# Antibody loops against the acidic face of an ABM domain

A strand phenylalanine stood out at this site, an aromatic ring beside a helical surface crowded with glutamates. The target was an ABM domain-containing protein from the Terrabacteria group, and the binder was an antibody Fv. Every structure and outcome here came from computed predictions, with no affinity measured.

Target sequence: MKFIQVMEFKSTIEEAQKGLEEYIEVAGSKTTARVVTICVDRDDPETIIQIIEFDSYESAMQNNELDETQESSSEHEENVGSVTFRNLDVAGVYEL

Starting Fv: VH: QVQLVQSGAEVKKPGSSVKVSCKASGGTDALNGVSWVRQAPGQGLEWMGGINRQRVVRNYAQKFQGRVTITADESSAYMELSSLRSEDTAVYYCATPDPGKSYLVFAYWGQGTLVTVSS VL: DIQMTQSPSTLSASVGDRVTITCRASQNIKGRLAWYQQKPGKAPNLLIYKASTLQTGVPSRFSGSGSGTEFTLTISSLQPDDLATYYCQQYRIRATFGQGTKVEVK

Here is the predicted structure of the unmutated complex.
Amino acid sequence: MKFIQVMEFKSTIEEAQKGLEEYIEVAGSKTTARVVTICVDRDDPETIIQIIEFDSYESAMQNNELDETQESSSEHEENVGSVTFRNLDVAGVYEL
Amino acid sequence: QVQLVQSGAEVKKPGSSVKVSCKASGGTDALNGVSWVRQAPGQGLEWMGGINRQRVVRNYAQKFQGRVTITADESSAYMELSSLRSEDTAVYYCATPDPGKSYLVFAYWGQGTLVTVSS
Amino acid sequence: DIQMTQSPSTLSASVGDRVTITCRASQNIKGRLAWYQQKPGKAPNLLIYKASTLQTGVPSRFSGSGSGTEFTLTISSLQPDDLATYYCQQYRIRATFGQGTKVEVK
């Protein structure tokens, strides 16, 4: 079952994109993440949402156990403080 | 504010398993990140492993890989250690971070659980 | 795994002395270092994280410094309440404690 991890935190979009791009460079082909979509709340420009797609819950666990991912996550938490996560099993995908 | 209360002392025989519990109170999502750290008599601290449920991550120290299982839900955390040896005699602590900090920075600690392994 | 080596293993000091404990990592851990204090029969207490940030409620006589592979914990004026064993711990990749430094009264 495909799996999505959603992150919400307070930052600027510039800082959030920089952090994501640094992670992508360091992790390279080791990451099991398929797609990362980074958003800013239209009504609250300090609220950042990152949507991370994986092939499965197990794939996400594997990615998050990588040394590169753990270091990036640690730095991110120290920089922004509070991060809210939603861990979602994908029930379906519909193309319209 | 977070309080961690662990299960009571245990006496075990070599080759058996032990499961130590840790319950959290006084904080929202206190067990989203939890680690287990042990201390043999007269010895230093030894990290065994940890889980962060919110981030979907779990790690074990290589020394314990294959013998330790760490699980948690919103109110309780558990550490199970199998194939016990006399060298596993130690006090076992659960520990958690402040909210929003690395789950490997241990701001709150349980009172400890003595596990004695003897024949 | 990243190894952490503390020195000295035991330190004797008088009340009022400046105490310095060092911790060396086997590889670069940037600033991902914590310090803990443990008194006999008690769980450890977090003193410092991110190498130099004091945990809330920790007296200002405690300070930390360093980055990369070399770190220090300093107690500017030793108090009787500071007699304990001190541990460093890296958290860059998993977690590893140093072997501890016991601080005793001279």
């Amino acid at each position: 079952m495909k799996f999505i991890q959603v992150m919400e935190f307070k930052s600027t979009i510039e800082e959030a994109q920089k952090g994501l791009e640094e992670y992508i460079e360091v992790a390279g082909s080791k990451t099991t993440a398929r797609v990362v979509t980074i958003c800013v709340d239209r009504d609250d420009p300090e609220t950042i949402i990152q949507i991370i797609e994986f092939d499965s819950y197990e794939s996400a666990m594997q990615n998050n156990e990588l040394d590169e991912t753990q270091e990036s996550s640690s730095e991110h938490e120290e920089n922004v403080g509070s991060v809210t996560f939603r861990n979602l099993d994908v029930a379906g995908v519909y193309e319209l | 504010q977070v309080q961690l209360v662990q299960s009571g002392a245990e006496v075990k025989k070599p080759g058996s398993s032990v499961k130590v519990s840790c319950k959290a109170s006084g904080g929202t999502d206190a067990l989203n990140g939890v680690s287990w750290v042990r201390q043999a008599p007269g010895q230093g601290l030894e990290w065994m492993g940890g889980i962060n449920r919110q981030r979907v991550v779990r790690n074990y120290a290589q020394k314990f890989q294959g013998r330790v299982t760490i699980t948690a839900d919103e109110s309780s955390a558990y550490m199970e250690l199998s194939s016990l040896r006399s060298e596993d005699t130690a006090v076992y602590y659960c520990a958690t971070p402040d909210p929003g900090k690395s789950y490997l920075v241990f701001a709150y600690w349980g009172q400890g659980t003595l596990v004695t392994v003897s024949s | 795994d990243i190894q952490m080596t503390q020195s000295p293993s035991t330190l004797s000091a008088s009340v009022g002395d400046r105490v310095t404990i060092t911790c060396r990592a086997s590889q670069n851990i940037k600033g991902r270092l914590a310090w803990y204090q443990q008194k006999p029969g008690k769980a450890p207490n977090l003193l410092i994280y991110k190498a130099s940030t004091l945990q809330t409620g920790v007296p200002s006589r405690f300070s930390g410094s360093g980055s990369g592979t070399e770190f220090t914990l300093t107690i500017s004026s030793l108090q009787p309440d500071d007699l304990a064993t001190y541990y460093c711990q890296q958290y860059r990749i998993r977690a590893t404690f140093g072997q501890g430094t016991k601080v005793e009264v001279k």

Binder residues carry H: or L: for the heavy or light chain, while target residues, such as that phenylalanine, F85, have no prefix. Numbering runs sequentially along each chain. Each trial made one change to the baseline, meaning the best design so far.

## CDR-L3 and CDR-H2

The first trial was L:I93R in CDR-L3, where isoleucine only grazed D67. After the change, predicted affinity was about the same, so the baseline stayed. The arginine lay against D67 and formed a salt bridge with E71, a sensible charge pairing that brought no clear benefit here.

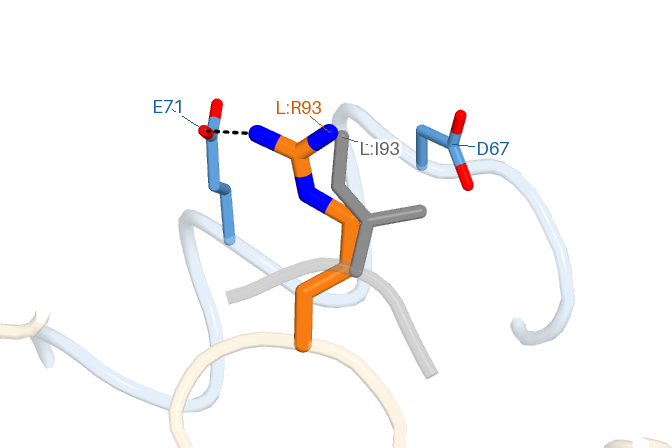
L:I93R near D67 and E71, with the old side chain gray, the new one orange and target residues blue. Throughout, dashed lines are the polar contacts of just the one model drawn; some don't hold up in repeat predictions, and the text doesn't count them.

H:R55S replaced a CDR-H2 arginine that bridged to E77, rested on F85, hydrogen-bonded to S73 and made backbone hydrogen bonds with Q5 and N64. Predicted binding deteriorated, and the change was dropped. No reliable pose emerged, but serine presumably lacked the reach and charge to link strand and helix.

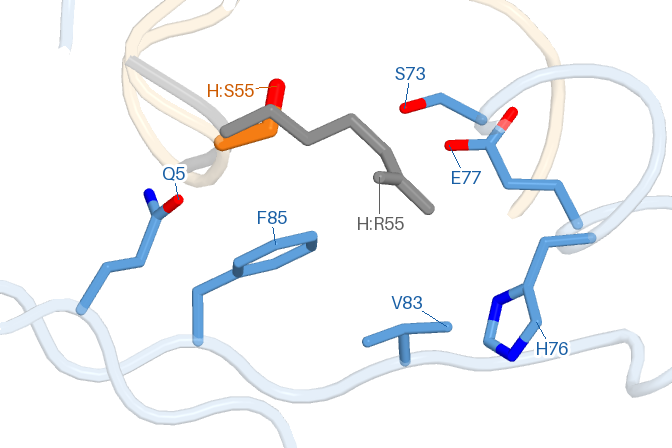
H:R55S with S73, E77 and F85 among the surrounding residues.

H:R55Y put an aromatic ring in place of the same arginine, between E77 and F85. This variant was predicted to be a far weaker binder than the baseline and was discarded. Its placement was uncertain, though the result suggested that bulk could not substitute for the salt bridge.

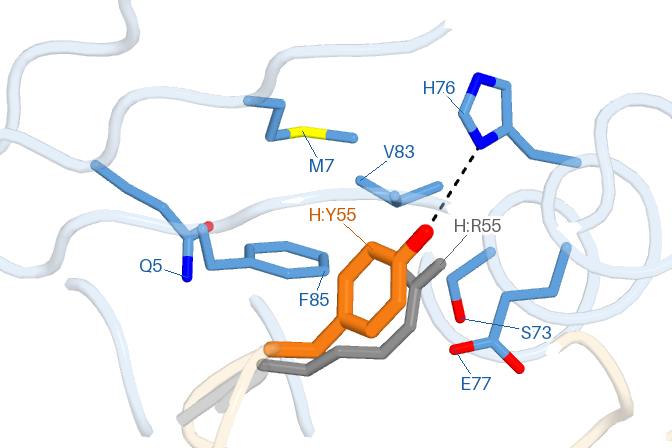
H:R55Y beside Q5, S73, E77 and F85.

Back in CDR-L3, L:R94L replaced the arginine paired with D67. The computed effect was a large decrease in binding, so arginine stayed. The complex could not be modelled with confidence. Leucine cannot balance a carboxylate, which probably made it a poor neighbour for D67.

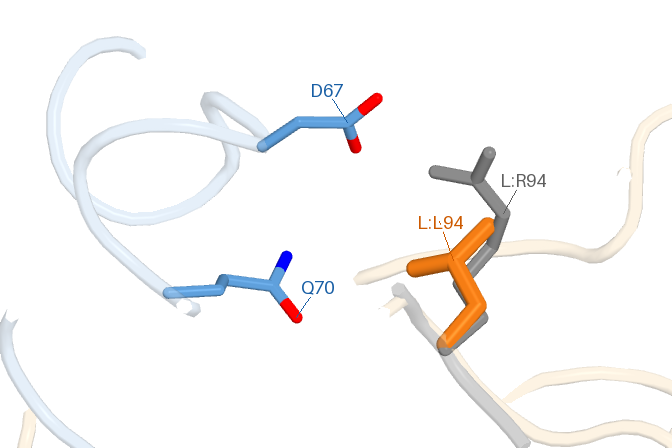
L:R94L near D67 and Q70.

H:R55G removed the side chain that reached E77, S73 and F85. Afterwards, predicted affinity was much lower, and the baseline stood. There was again no dependable pose. Besides giving up charge and packing, glycine may have loosened the backbone that bonded to Q5 and N64.

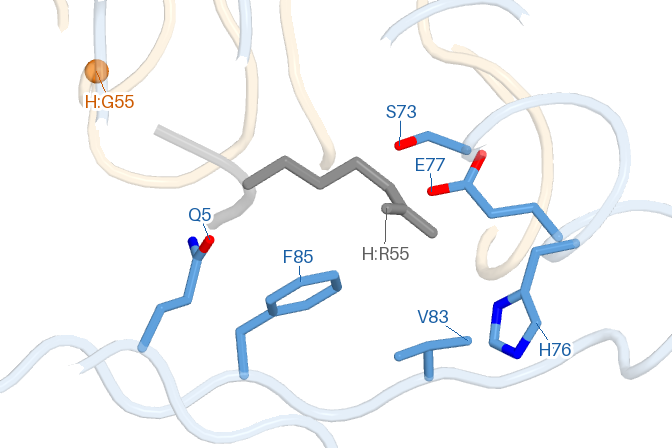
H:R55G laid onto the earlier design's pose, near Q5, E77 and F85.

Next door, H:V56T altered a valine that nestled against Y57, M61 and N87 and made a backbone hydrogen bond with N64. Modelled binding fell below the baseline, so valine remained. The pose was unresolved. Threonine has nearly valine's shape, making its hydroxyl the likely problem in this partly nonpolar patch.

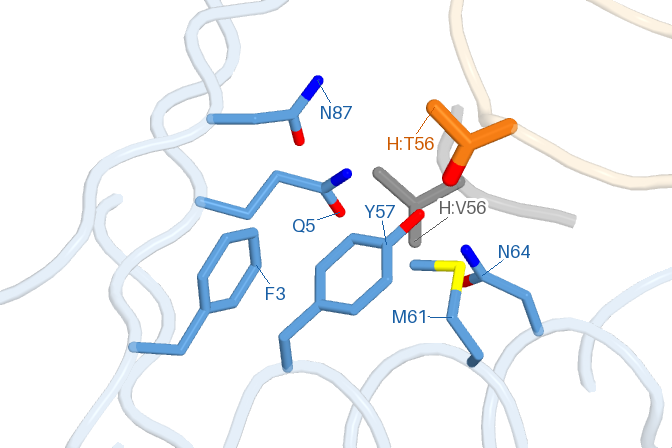
H:V56T with Y57, M61, N64 and N87.

H:V56Y tried a much larger residue against Y57, M61 and N87. The prediction was for a roughly equal binder, and the change was not kept. Tyrosine preserved the N64 bond but leaned on F85 and N87. H:N52 gained a hydrogen bond to E77 and H:R55 reached H76, while H:Q54 lost F85 and N87 and H:R55 lost Q5. The gains and losses apparently cancelled.

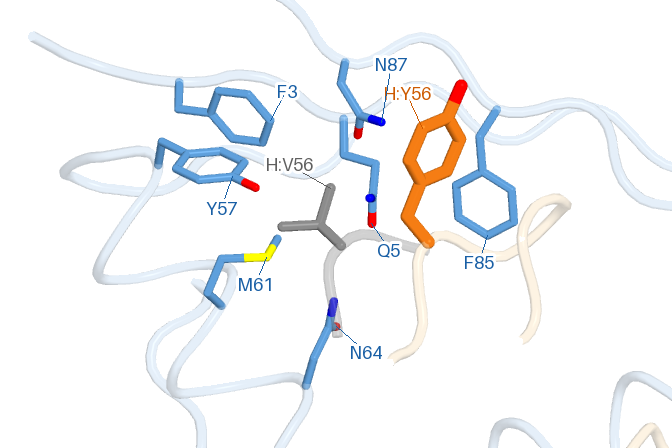
H:V56Y among Y57, M61, F85 and N87.

## CDR-L1 and the heavy-chain loops

L:R32L changed a CDR-L1 arginine that lay on S74 and formed a salt bridge with E78. The predicted result was a large increase in binding, and this became the baseline. Leucine sat against S74 and E78. New backbone hydrogen bonds joined L:Y91 and L:R92 to S74 and L:R94 to Q70, although H:R55 lost its bond to S73. The shorter side chain probably let CDR-L3 settle against the helix, outweighing the lost salt bridge.

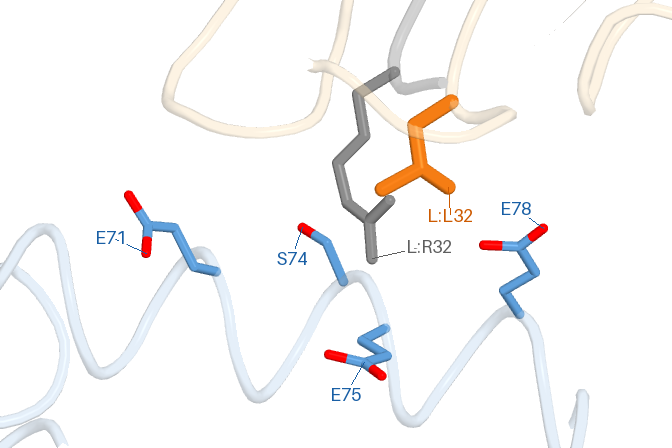
L:R32L facing E71, S74, E75 and E78.

H:V56I added one carbon to the valine touching Y57, M61 and N87. Expected affinity afterwards was about the same, and valine was retained. Isoleucine kept those contacts and also reached F3. Together with the threonine and tyrosine results, this suggested that nonpolar surface mattered more here than exact size.

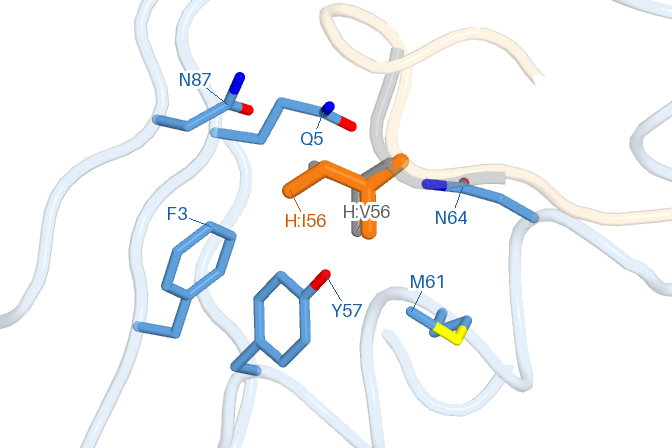
H:V56I near F3, Y57, M61 and N87.

In CDR-H3, H:G100E replaced a glycine that just brushed G81. Predicted binding held steady, leaving the baseline unchanged. The glutamate made no lasting contact with the target, which may explain why an extra negative charge was tolerated.

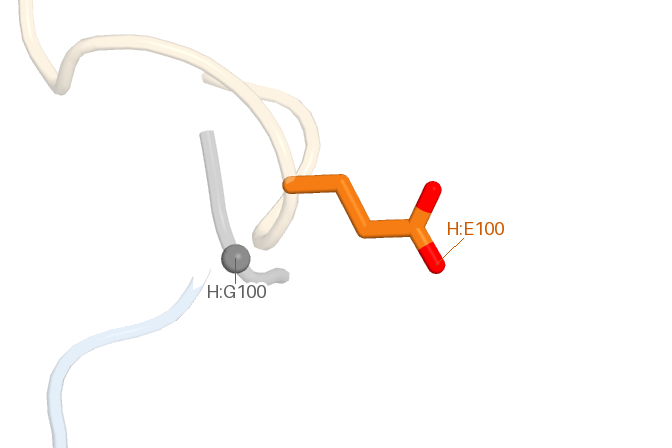
H:G100E, with no target residue close enough to be drawn.

H:R55Y was then tried with L:L32 present, where the arginine still engaged E77, F85, Q5 and N64. The variant was modelled as the weaker binder and was set aside. Tyrosine kept the backbone bonds, packed against N64, S73 and F85, and hydrogen-bonded to S73, but no longer engaged E77. Every replacement tried here lacked positive charge, pointing to that salt bridge as the likely missing piece.

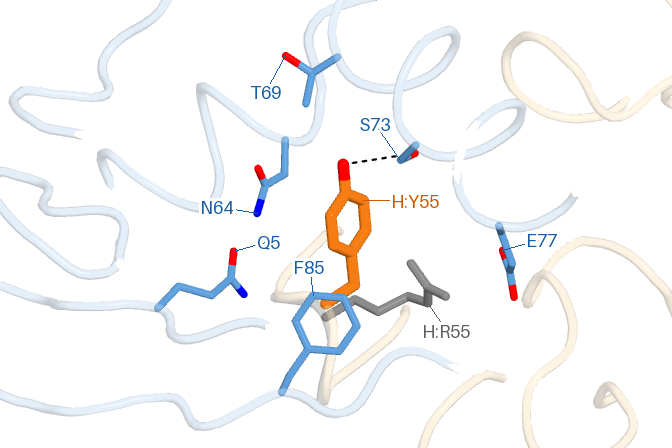
H:R55Y with N64, S73, E77 and F85.

## Along the helical face

L:I93R was also revisited, with the isoleucine now resting against D67. The computed effect was an increase in binding, and the change joined L:R32L in the baseline. Arginine lay along D67, Q70 and E71 and formed salt bridges with both acids. The same change had been neutral earlier, so L:R32L had probably positioned the loop to make better use of it.

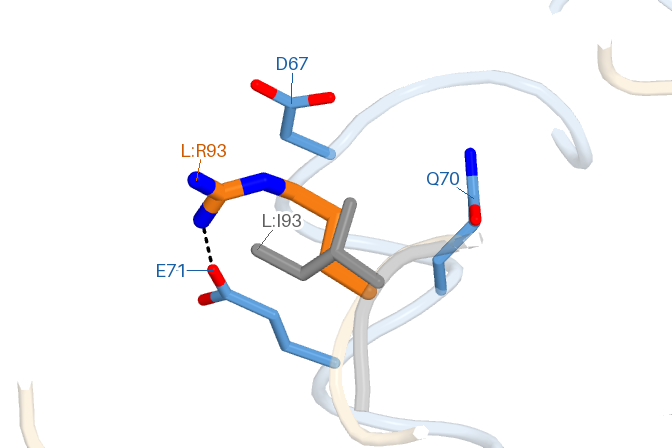
L:I93R alongside D67, Q70 and E71.

H:R58K swapped a CDR-H2 arginine that contacted M61 and bridged to E65. After the swap, predicted affinity was essentially unchanged, and arginine stayed. Lysine kept the charge but only skimmed M61 and E65, suggesting that close contact there contributed little.

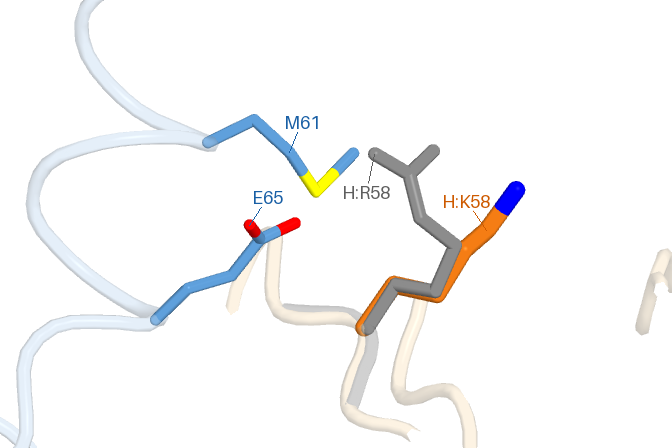
H:R58K next to M61 and E65.

L:L32N put a polar residue of similar size where leucine met S74 and E78. Modelled binding stayed level with the baseline, which kept leucine. Asparagine rested on S74 alone, while L:R92 gained a salt bridge with E75. Compactness therefore looked more important than hydrophobicity at this position.

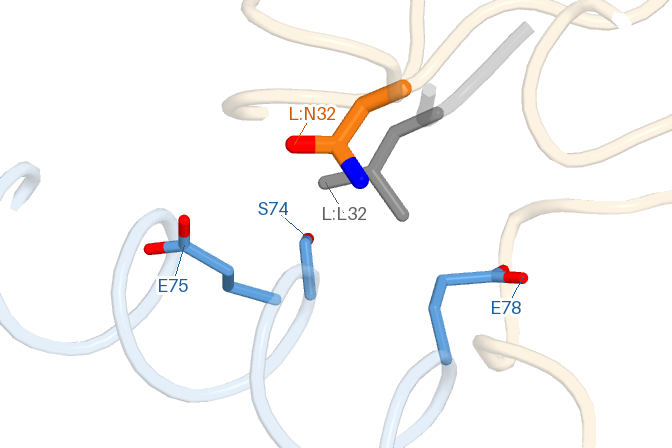
L:L32N near S74, E75 and E78.

L:L32Y placed a larger side chain against S74 and E78. It was predicted to be a much weaker binder and was not carried forward. Tyrosine packed against both and hydrogen-bonded to E78 and the S74 backbone, and H:V57 gained contact with E65. However, L:R92 lost its E71 salt bridge and L:R94 its backbone bond to Q70. Like the original arginine, the long side chain probably hindered the seating of CDR-L3.

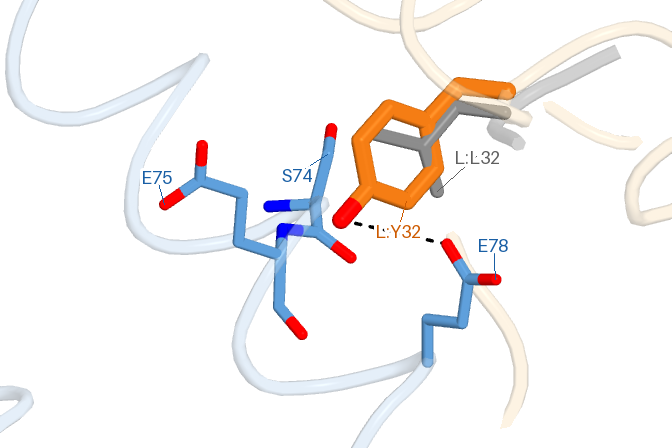
L:L32Y with S74, E75 and E78.

H:N59D introduced a negative charge at a CDR-H2 asparagine that hydrogen-bonded to Q70. The predicted effect was a steep decrease in binding, so asparagine remained. The Q70 bond survived, H:Q54 gained a backbone bond to Q5, and H:V57 met E65. But L:R93 lost its bridge to E71, and L:R94 lost both D67 and Q70. A carboxylate so near the acidic surface may have repelled it or distracted those arginines.

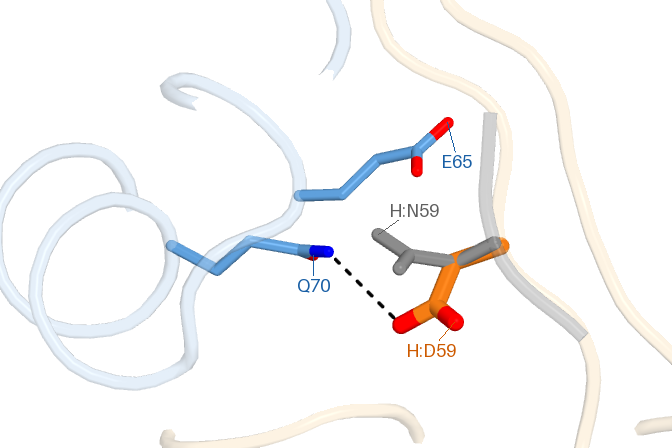
H:N59D beside E65 and Q70.

H:S102Y enlarged a CDR-H3 serine that made only glancing contact with E77. Afterwards, predicted affinity was higher, and the change was kept. Tyrosine spread across S73, S74 and E77 and made a backbone hydrogen bond with E77. The ring probably covered helix surface that serine had left open, offsetting the lost backbone bonds from L:Y91 to S74 and L:R94 to Q70.

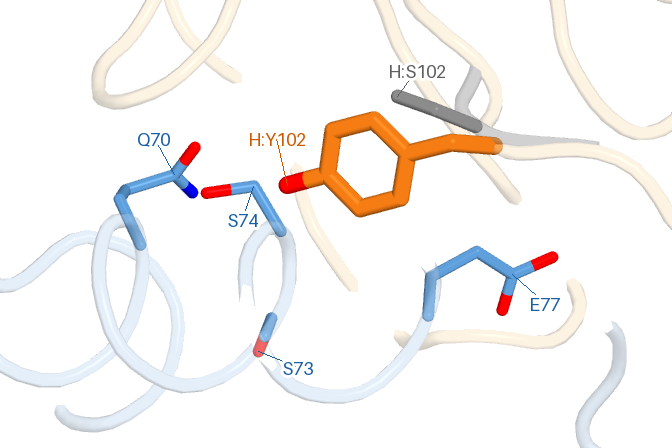
H:S102Y with Q70, S73, S74 and E77.

## The whole interface

The best design combined L:R32L, L:I93R and H:S102Y. It had a confidently modelled interface and was predicted to bind far more strongly than the starting Fv.

Final Fv: VH: QVQLVQSGAEVKKPGSSVKVSCKASGGTDALNGVSWVRQAPGQGLEWMGGINRQRVVRNYAQKFQGRVTITADESSAYMELSSLRSEDTAVYYCATPDPGKYYLVFAYWGQGTLVTVSS VL: DIQMTQSPSTLSASVGDRVTITCRASQNIKGLLAWYQQKPGKAPNLLIYKASTLQTGVPSRFSGSGSGTEFTLTISSLQPDDLATYYCQQYRRRATFGQGTKVEVK

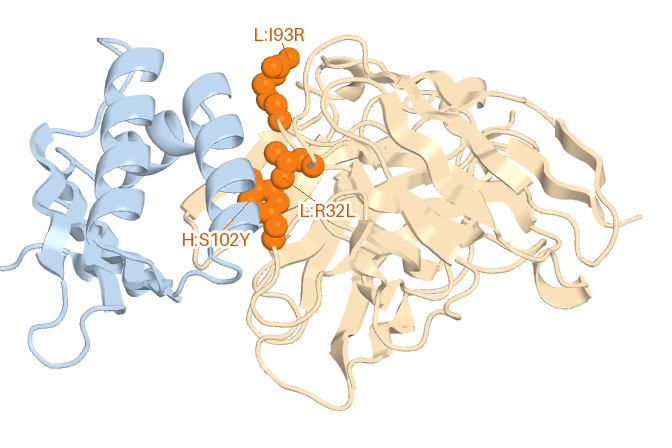
The final complex, with the target pale blue, the binder pale orange and the changed side chains as orange spheres.

The predictions favored positive charge at particular acids: H:R55 reaching E77 while resting on F85, L:R94 at D67, and L:R93 between D67 and E71 once the neighbouring L:32 was leucine. L:R92 with E71 and L:K30 with E75 extended that pattern, though neither was varied. They also favored a compact leucine or asparagine at L:32 over S74, tyrosine at H:102 across S73, S74 and E77, and valine, isoleucine or tyrosine at H:56. Neutral asparagine suited H:59 beside Q70, while H:58 and H:100 tolerated the changes tried.

The predictions argued against removing the charge at H:55 or L:94, threonine at H:56, an acid at H:59, and long or bulky side chains at L:32, where even a salt bridge seemed worth less than a well-seated CDR-L3.